# Side-chain swaps in a minibinder for a short chain dehydrogenase

The target is a short chain dehydrogenase from Ustilaginomycotina.

Target sequence: MAPNVAIIQGTGSGIGAQVAKQYLSRTGLQVVALSRDASRAKDAILSGDSSLDASRLHTISLDISSEDSYHSAAQEISSRFGDACLKTLWNINGILNAEKNLSQISLEQLQHTFAVNTFSHLLGFKHFVPLIPRGAEAKKIQEGKAENAAEGVLPGDLSVIASLSARVGSIGDNQKGGWYSYRASKAALNQLIKTLSKELELRSVPAISVGLHPGTVRSQLSKDFTGGEGSDKPLDKSKGQFEASEAAKNLVDVVSGLKKADNGTFRDYKNDVIPW

Starting binder sequence: SGGDVDEESFKEFYSQLTPEQKAIFEEAMGEDGDSDFEEVLLAFLQELEKRGDPDVEELWERVKKLKF

Predicted complex (target, then binder):
């Protein structure tokens, strides 16, 4: 069976819901949306677009603080779609806990930041990466002999594991400091993304692991948010960068062009490589 | 996730900024490079700190209420 499932962890967020919508509208994939509130995620993904095929959307509740919920979600997906179904996994969970300086670091907030930004992605790897084809099915995919339900949107010869990171997690690019827990949690995520890429390569799994930075928000935030007031209105800018729909489209487009050689890289919305 | 902020929560945050604060925020948004929204927020808050803006401590707390 050719892999035909997209799993998206974090569809309670704007980008996560829009990535799900991108795959529903542009592919024949089955789309599994994981979130704490499955009914709200379904509404967010389908809202305002009756052209979407709702029969290909499957919403499952996931509590990132419960490994049993990850195990249960993986079992439900496997029972519906098979053990070798995974075409793409998107891990999108993220929070920002602002710290001005060292004195504002709270152990409780630090633990929570890592649970969301780092550990939930690793649990996503642990429980869903095993659903990537192996053995003879993997060989067919690597030889380009498998059907691709996402032709033109995902590579035909590999599955893609995309983890939403942030440029602030790049050690090489850190100029401003600040955000201790956020930067540290995203740097740790970057290491996990890279480590998974090496395991996939070592085991000859037909898949790549990449980190993605969703992009600049300048145009997304300035004009439409000050909206209609007039007197303090910023200069006219494109609003597409702020809207989650454009950010998601940009990332899906980046992923669509990736190849095996891109395994273990960190990229922005323009497909430029970001240093780890 | 970096760069994905809820539009409604940011609109509320931004609408309550003074004209001077908005101008500083717009300057931070105009910085060159591949900054994400979190970097823009940080540059904004750091600039307010440098200028001794009387609202800066409250703004640090309000940033925590943004939904990402």
């Amino acid at each position: 069976m050719a892999p035909n499932v997209a799993i998206i962890q974090g569809t309670g967020s704007g980008i996560g819901a829009q990535v799900a919508k991108q795959y529903l509208s542009r592919t024949g994939l089955q789309v599994v949306a994981l979130s704490r509130d499955a009914s709200r995620a379904k509404d967010a993904i389908l809202s305002g677009d009756s052209s979407l095929d709702a029969s290909r959307l499957h919403t499952i509740s996931l509590d990132i603080s419960s490994e049993d919920s990850y195990h249960s979600a993986a079992q439900e997906i496997s029972s519906r779609f098979g053990d070798a179904c995974l075409k793409t996994l998107w891990n999108i969970n993220g929070i920002l806990n602002a710290e001005k300086n060292l004195s504002q670091i709270s152990l409780e907030q630090l633990q929570h930041t890592f649970a969301v930004n780092t550990f939930s992605h690793l649990l996503g790897f642990k429980h869903f990466v095993p659903l990537i084809p192996r053995g003879a099915e993997a060989k067919k995919i690597q030889e380009g002999k498998a059907e691709n339900a996402a032709e033109g949107v995902l590579p035909g010869d590999l599955s893609v594991i995309a983890s939403l990171s942030a440029r602030v997690g790049s050690i090489g690019d850190n100029q401003k400091g600040g955000w201790y827990s956020y930067r540290a949690s995203k740097a740790a995520l970057n290491q996990l993304i890279k480590t998974l890429s090496k395991e996939l390569e070592l085991r000859s799994v037909p898949a790549i692991s990449v980190g993605l930075h969703p992009g600049t928000v300048r145009s997304q935030l300035s004009k439409d948010f000050t909206g209609g007031e007039g007197s303090d209105k910023p200069l006219d800018k494109s609003k597409g960068q702020f809207e989650a729909s454009e950010a998601a489209k940009n990332l899906v487009d980046v992923v669509s062009g990736l190849k095996k050689a891109d395994n273990g890289t960190f990229r922005d919305y323009k497909n430029d490589v970001i240093p780890w | 996730s970096g760069g994905d902020v809820d539009e409604e929560s940011f609109k509320e945050f931004y609408s309550q900024l003074t004209p001077e604060q908005k101008a500083i925020f717009e300057e931070a948004m105009g910085e060159d490079g591949d900054s994400d929204f979190e970097e823009v927020l940080l540059a904004f808050l750091q600039e307010l700190e440098k200028r001794g803006d009387p609202d800066v401590e409250e703004l640090w707390e309000r940033v925590k209420k943004l939904k990402f």

All structures and binding effects here are predicted from computer-modelled interfaces, not measured.

Design 1. Does the binder swap P19G increase binding, decrease it or leave it unchanged? Prediction: about unchanged. Position 19 sits in the binder's second helix, and neither proline nor glycine makes a lasting contact with the target there. A few packing contacts shift elsewhere, to no apparent net effect. The starting design remains the baseline.

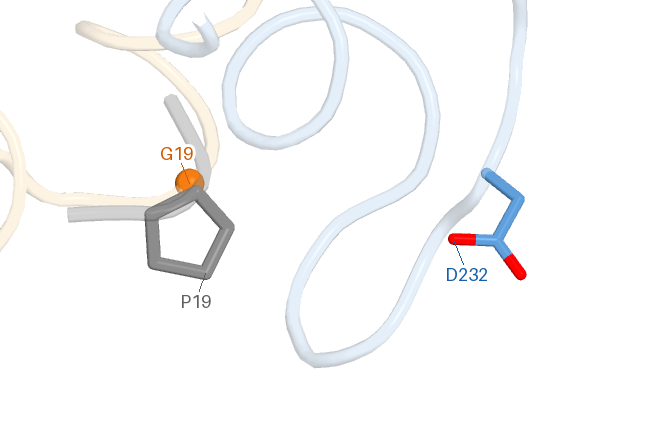
P19G near target D232, with the old side chain in gray, the new residue in orange and the target in blue. These views use one predicted model apiece and draw its polar contacts as dashes; a bond that most other predictions lack is treated as absent in the text.

Design 2. Is E31S a gain or a loss for binding? Prediction: seemingly neither. In the baseline, this binder loop glutamate forms a salt bridge with target K176 and a backbone hydrogen bond to target R218. The serine variant cannot be placed reliably on the target, so the tie only hints that the salt bridge is dispensable. The baseline keeps E31.

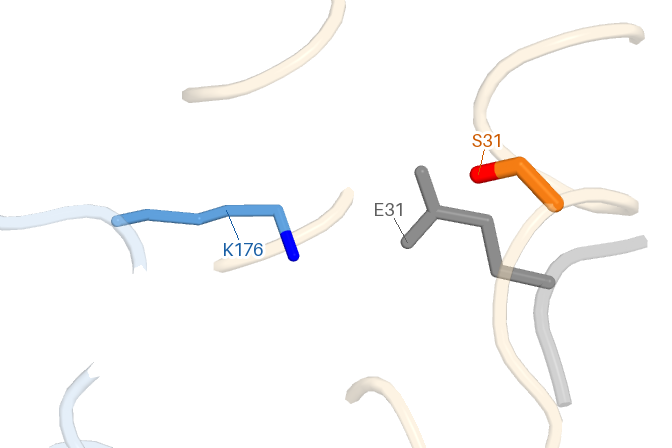
The binder's E31S swap beside target K176.

Design 3. True or false: relative to the baseline, E38P favors binding. Prediction: true, by a wide margin. Near the start of the binder's third helix, glutamate hydrogen-bonds to target Y182 and rests against it. Proline gives up that bond but keeps the packing and a backbone hydrogen bond to target W179, and it also reaches target L96. Nearby, binder D36 picks up a hydrogen bond to target Y182, and binder D32 pairs with target K176. Proline is often comfortable in a helix's first turn, and its nonpolar ring probably suits this leucine and aromatic patch better than a charge does. E38P joins the baseline.

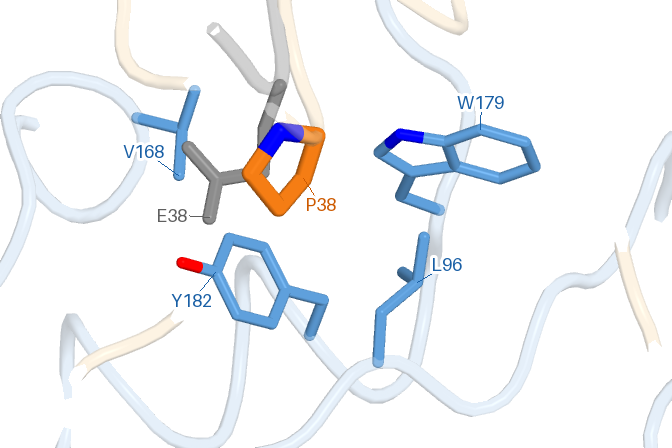
E38P among target L96, V168, W179 and Y182.

Design 4. Quick question: does E61R make the binder bind better? Prediction: no, it binds worse. Glutamate in the binder's fourth helix hydrogen-bonds to target Q104, whereas arginine finds no regular partner. Losing that bond plausibly explains the drop, even though binder D4 gains one to target S13. E61 stays.

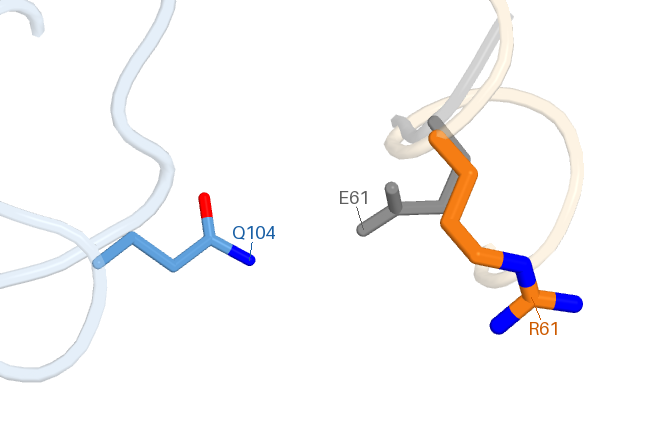
E61R next to target Q104.

Design 5. Would L45M compromise the binder's hold on the target? Prediction: yes, it likely would. This leucine in the binder's third helix only grazes target W179, and methionine makes no consistent contact. Losses also appear elsewhere, including the salt bridge from binder E49 to target K100 and the hydrogen bond from binder E61 to target Q104. Leucine may help position the surrounding helices, and the baseline keeps it.

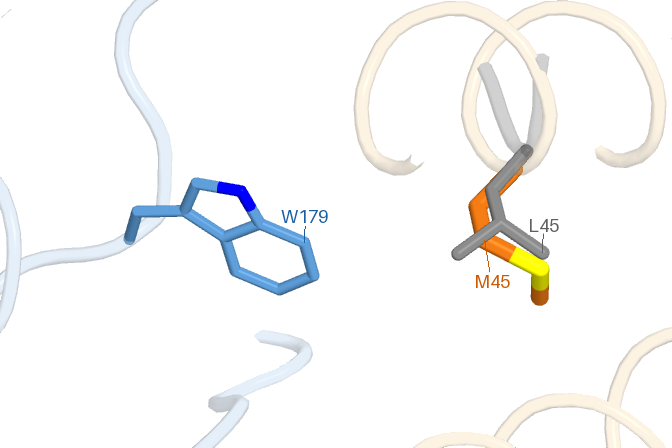
L45M alongside target W179.

Design 6. With L45W, is binding increased, decreased or unchanged? Prediction: greatly decreased. The leucine that brushes target W179 becomes a much bulkier ring, and the modelled complex is too uncertain to read new contacts from. With both a flexible and a large hydrophobic replacement faring worse, the position seems to depend on leucine's shape. The swap is dropped.

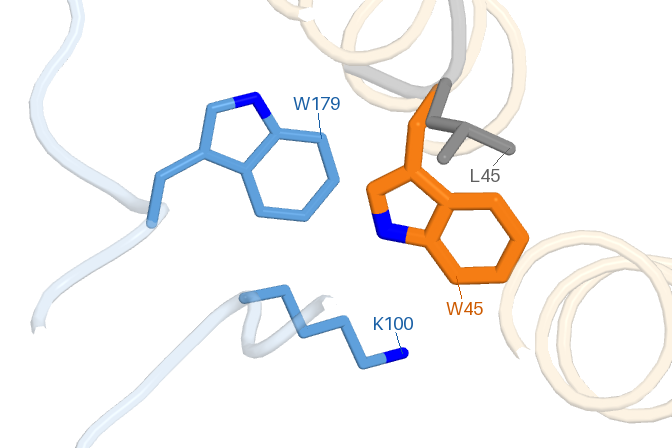
L45W with target K100 and W179.

Design 7. Would you call E39M a gain or a loss for binding? Prediction: seemingly a gain. In the binder's third helix, glutamate lies against target V168 and K176 and forms salt bridges with target K176 and R183. Methionine packs against all three without a charge. Lysine and arginine have long hydrocarbon stems, so a flexible nonpolar side chain may fit among them while avoiding the cost of stripping water from a carboxylate. Farther off, binder G2 gains backbone hydrogen bonds with target I15 and G16, and binder V5 meets target R218, although binder Q46 loses its bond to the backbone of target K176. E39M is carried forward.

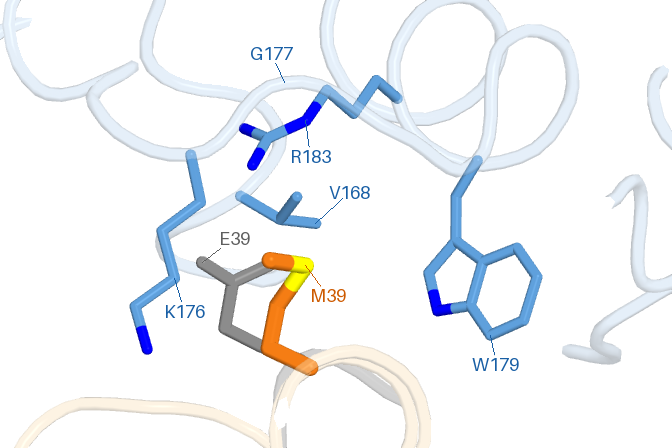
E39M surrounded by target V168, K176, G177, W179 and R183.

Design 8. True or false: Y14I improves on the baseline's binding. Prediction: false; it strongly disfavors binding. Tyrosine in the binder's first helix sits against target L221 and T226, while isoleucine touches target F225 instead. Binder F25 and E26 also settle against that phenylalanine, and binder G2 loses its bonds to target I15 and G16. The shorter, branched side chain may seat the binder differently, at the expense of its N-terminal contacts. Y14 is retained.

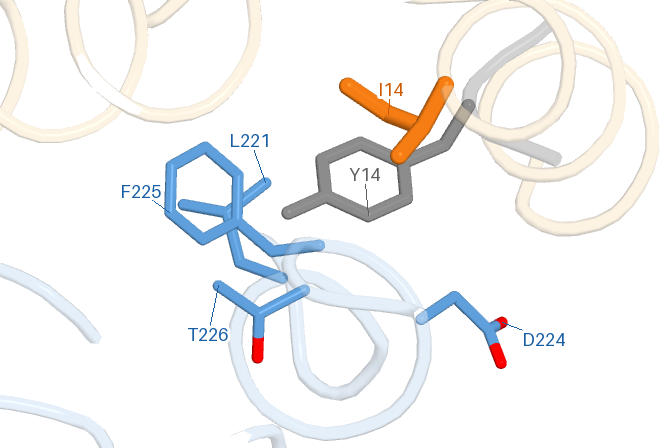
Y14I near target L221, D224, F225 and T226.

Design 9. Does K22L help the binder grip the target? Prediction: no, binding weakens. Lysine in the binder's second helix only skims target T226, and leucine packs against target G230. Some other contacts form, but binder K11 leaves target L221, and the backbone bonds from binder G2 to target I15 and G16 disappear. The new packing apparently does not cover those losses, so the baseline keeps K22.

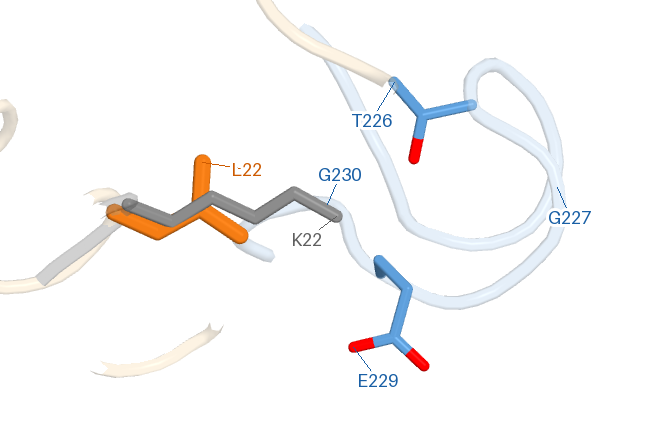
K22L beside target T226, G227, E229 and G230.

Design 10. Is G30D likely to loosen the binder's hold? Prediction: unlikely; the hold probably tightens. Glycine at the end of the binder's second helix makes only glancing contact with target K239 and Q241. Aspartate forms salt bridges with target K233 and K239, packs against the latter and hydrogen-bonds to target Q241. An acid seems well matched to this pair of lysines, enough to outweigh binder E26 now sitting near the like charge of target D232. G30D enters the baseline.

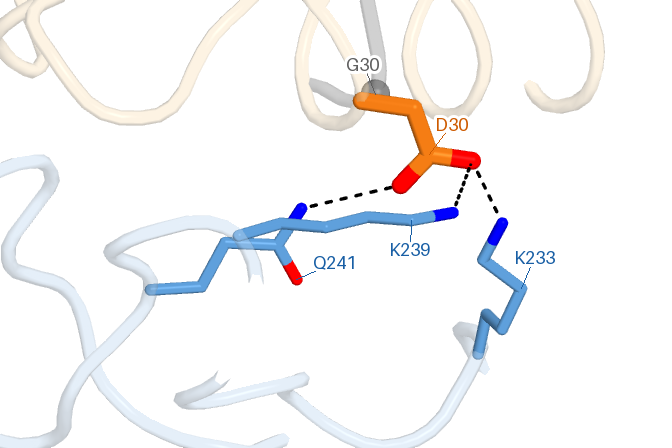
G30D with target K233, K239 and Q241.

Design 11. Does L42T raise binding, lower it or leave it alone? Prediction: it lowers binding sharply. Leucine in the binder's third helix rests on target G178 and W179. Threonine is smaller, more polar and less at home in a helix, any of which could matter, but the variant has no dependable bound arrangement to check this against. L42 stays.

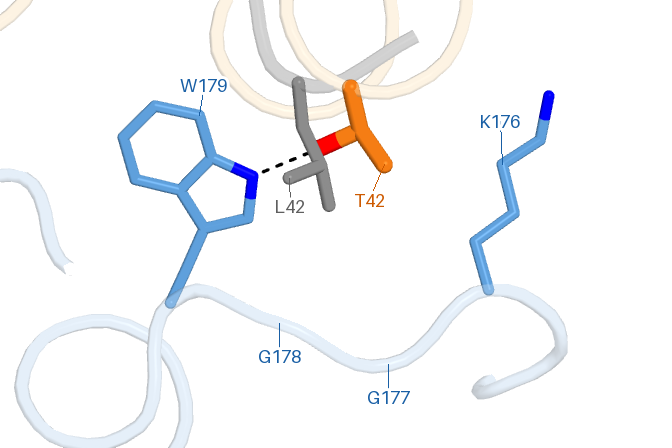
L42T next to target K176, G177, G178 and W179.

Design 12. Does D36Y count as a gain or a loss for binding? Prediction: seemingly a heavy loss. This aspartate, in the loop just before the binder's third helix, touches and hydrogen-bonds to target Y182. Tyrosine may be too large for the site, though the variant's placement is too uncertain to show a clash. The baseline keeps D36.

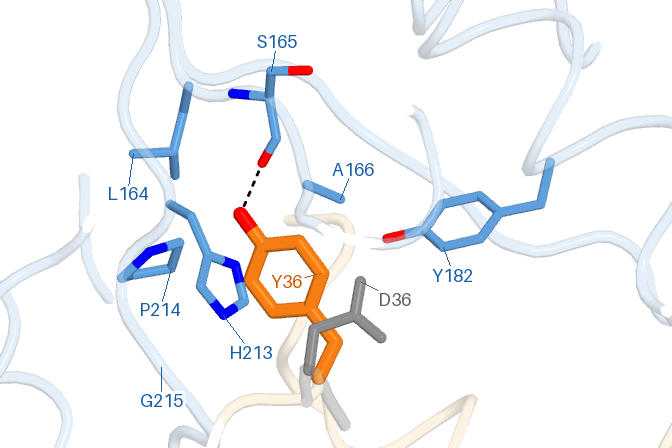
D36Y among target L164, A166, Y182, H213 and their neighbors.

Design 13. True or false: V5W favors binding over the baseline. Prediction: false; binding is far weaker. Valine in the binder's N-terminal loop leans on target R218, whereas tryptophan contacts target S219. Binder S1 loses its hydrogen bond to the backbone of target G94, and binder G2 loses its bonds to target I15 and G16. The large ring probably pushes the loop out of position. V5 is kept.

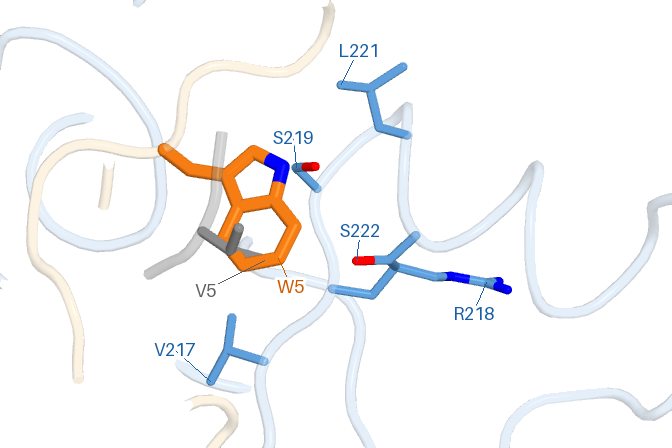
V5W near target V217, R218, S219, L221 and S222.

Design 14. Quick question: does W60E improve binding? Prediction: no, it binds much worse. Tryptophan in the binder's fourth helix packs against target K100 and W179. Glutamate still touches target K100, adding a salt bridge to it and a hydrogen bond to target Q104, but the contact with target W179 is gone. At the N-terminus, binder S1 changes partners and binder G2 loses its backbone bonds. The added polar contacts appear to be a poor substitute for a broad aromatic surface, and W60 stays.

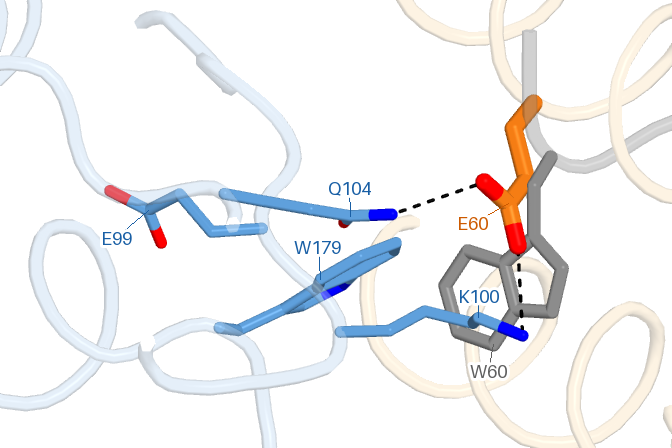
W60E with target E99, K100, Q104 and W179.

The best design overall carries G30D, E38P and E39M. It is predicted to bind far better than the start, with a confidently modelled interface.

Final binder sequence: SGGDVDEESFKEFYSQLTPEQKAIFEEAMDEDGDSDFPMVLLAFLQELEKRGDPDVEELWERVKKLKF

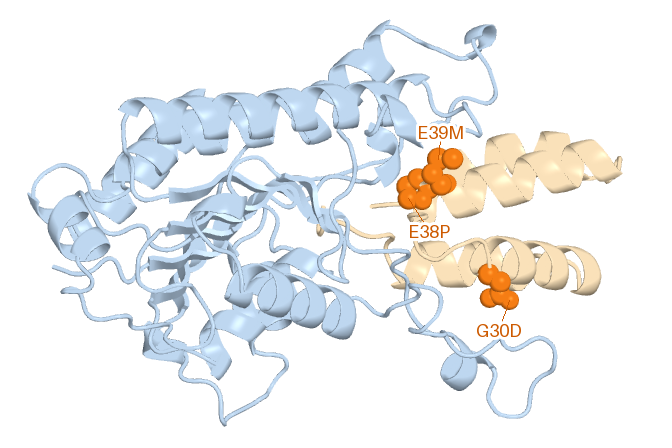
The final complex, with the target in pale blue, the binder in pale orange and the G30D, E38P and E39M side chains as orange spheres.

The predictions favor a nonpolar center at this interface: binder P38 against target L96 and Y182, binder M39 against target V168, K176 and R183, and binder L42 and W60 against target W179. They also favor an aromatic Y14 on the binder beside target L221, and a compact V5 in the binder loop that bonds to the backbone of target I15 and G16. Acids suit particular sites, with binder D30 meeting target K233 and K239, and binder D36 meeting target Y182.

On the binder, the predictions argue against bulky rings at positions 5, 36 and 45, and against smaller or more polar replacements at 14, 42 and 60. They also favor keeping K22, L45 and E61, despite their modest direct contact with the target. Avoid judging a swap by its salt bridges alone: at binder positions 39 and 60, nonpolar packing is predicted to beat a glutamate that forms them.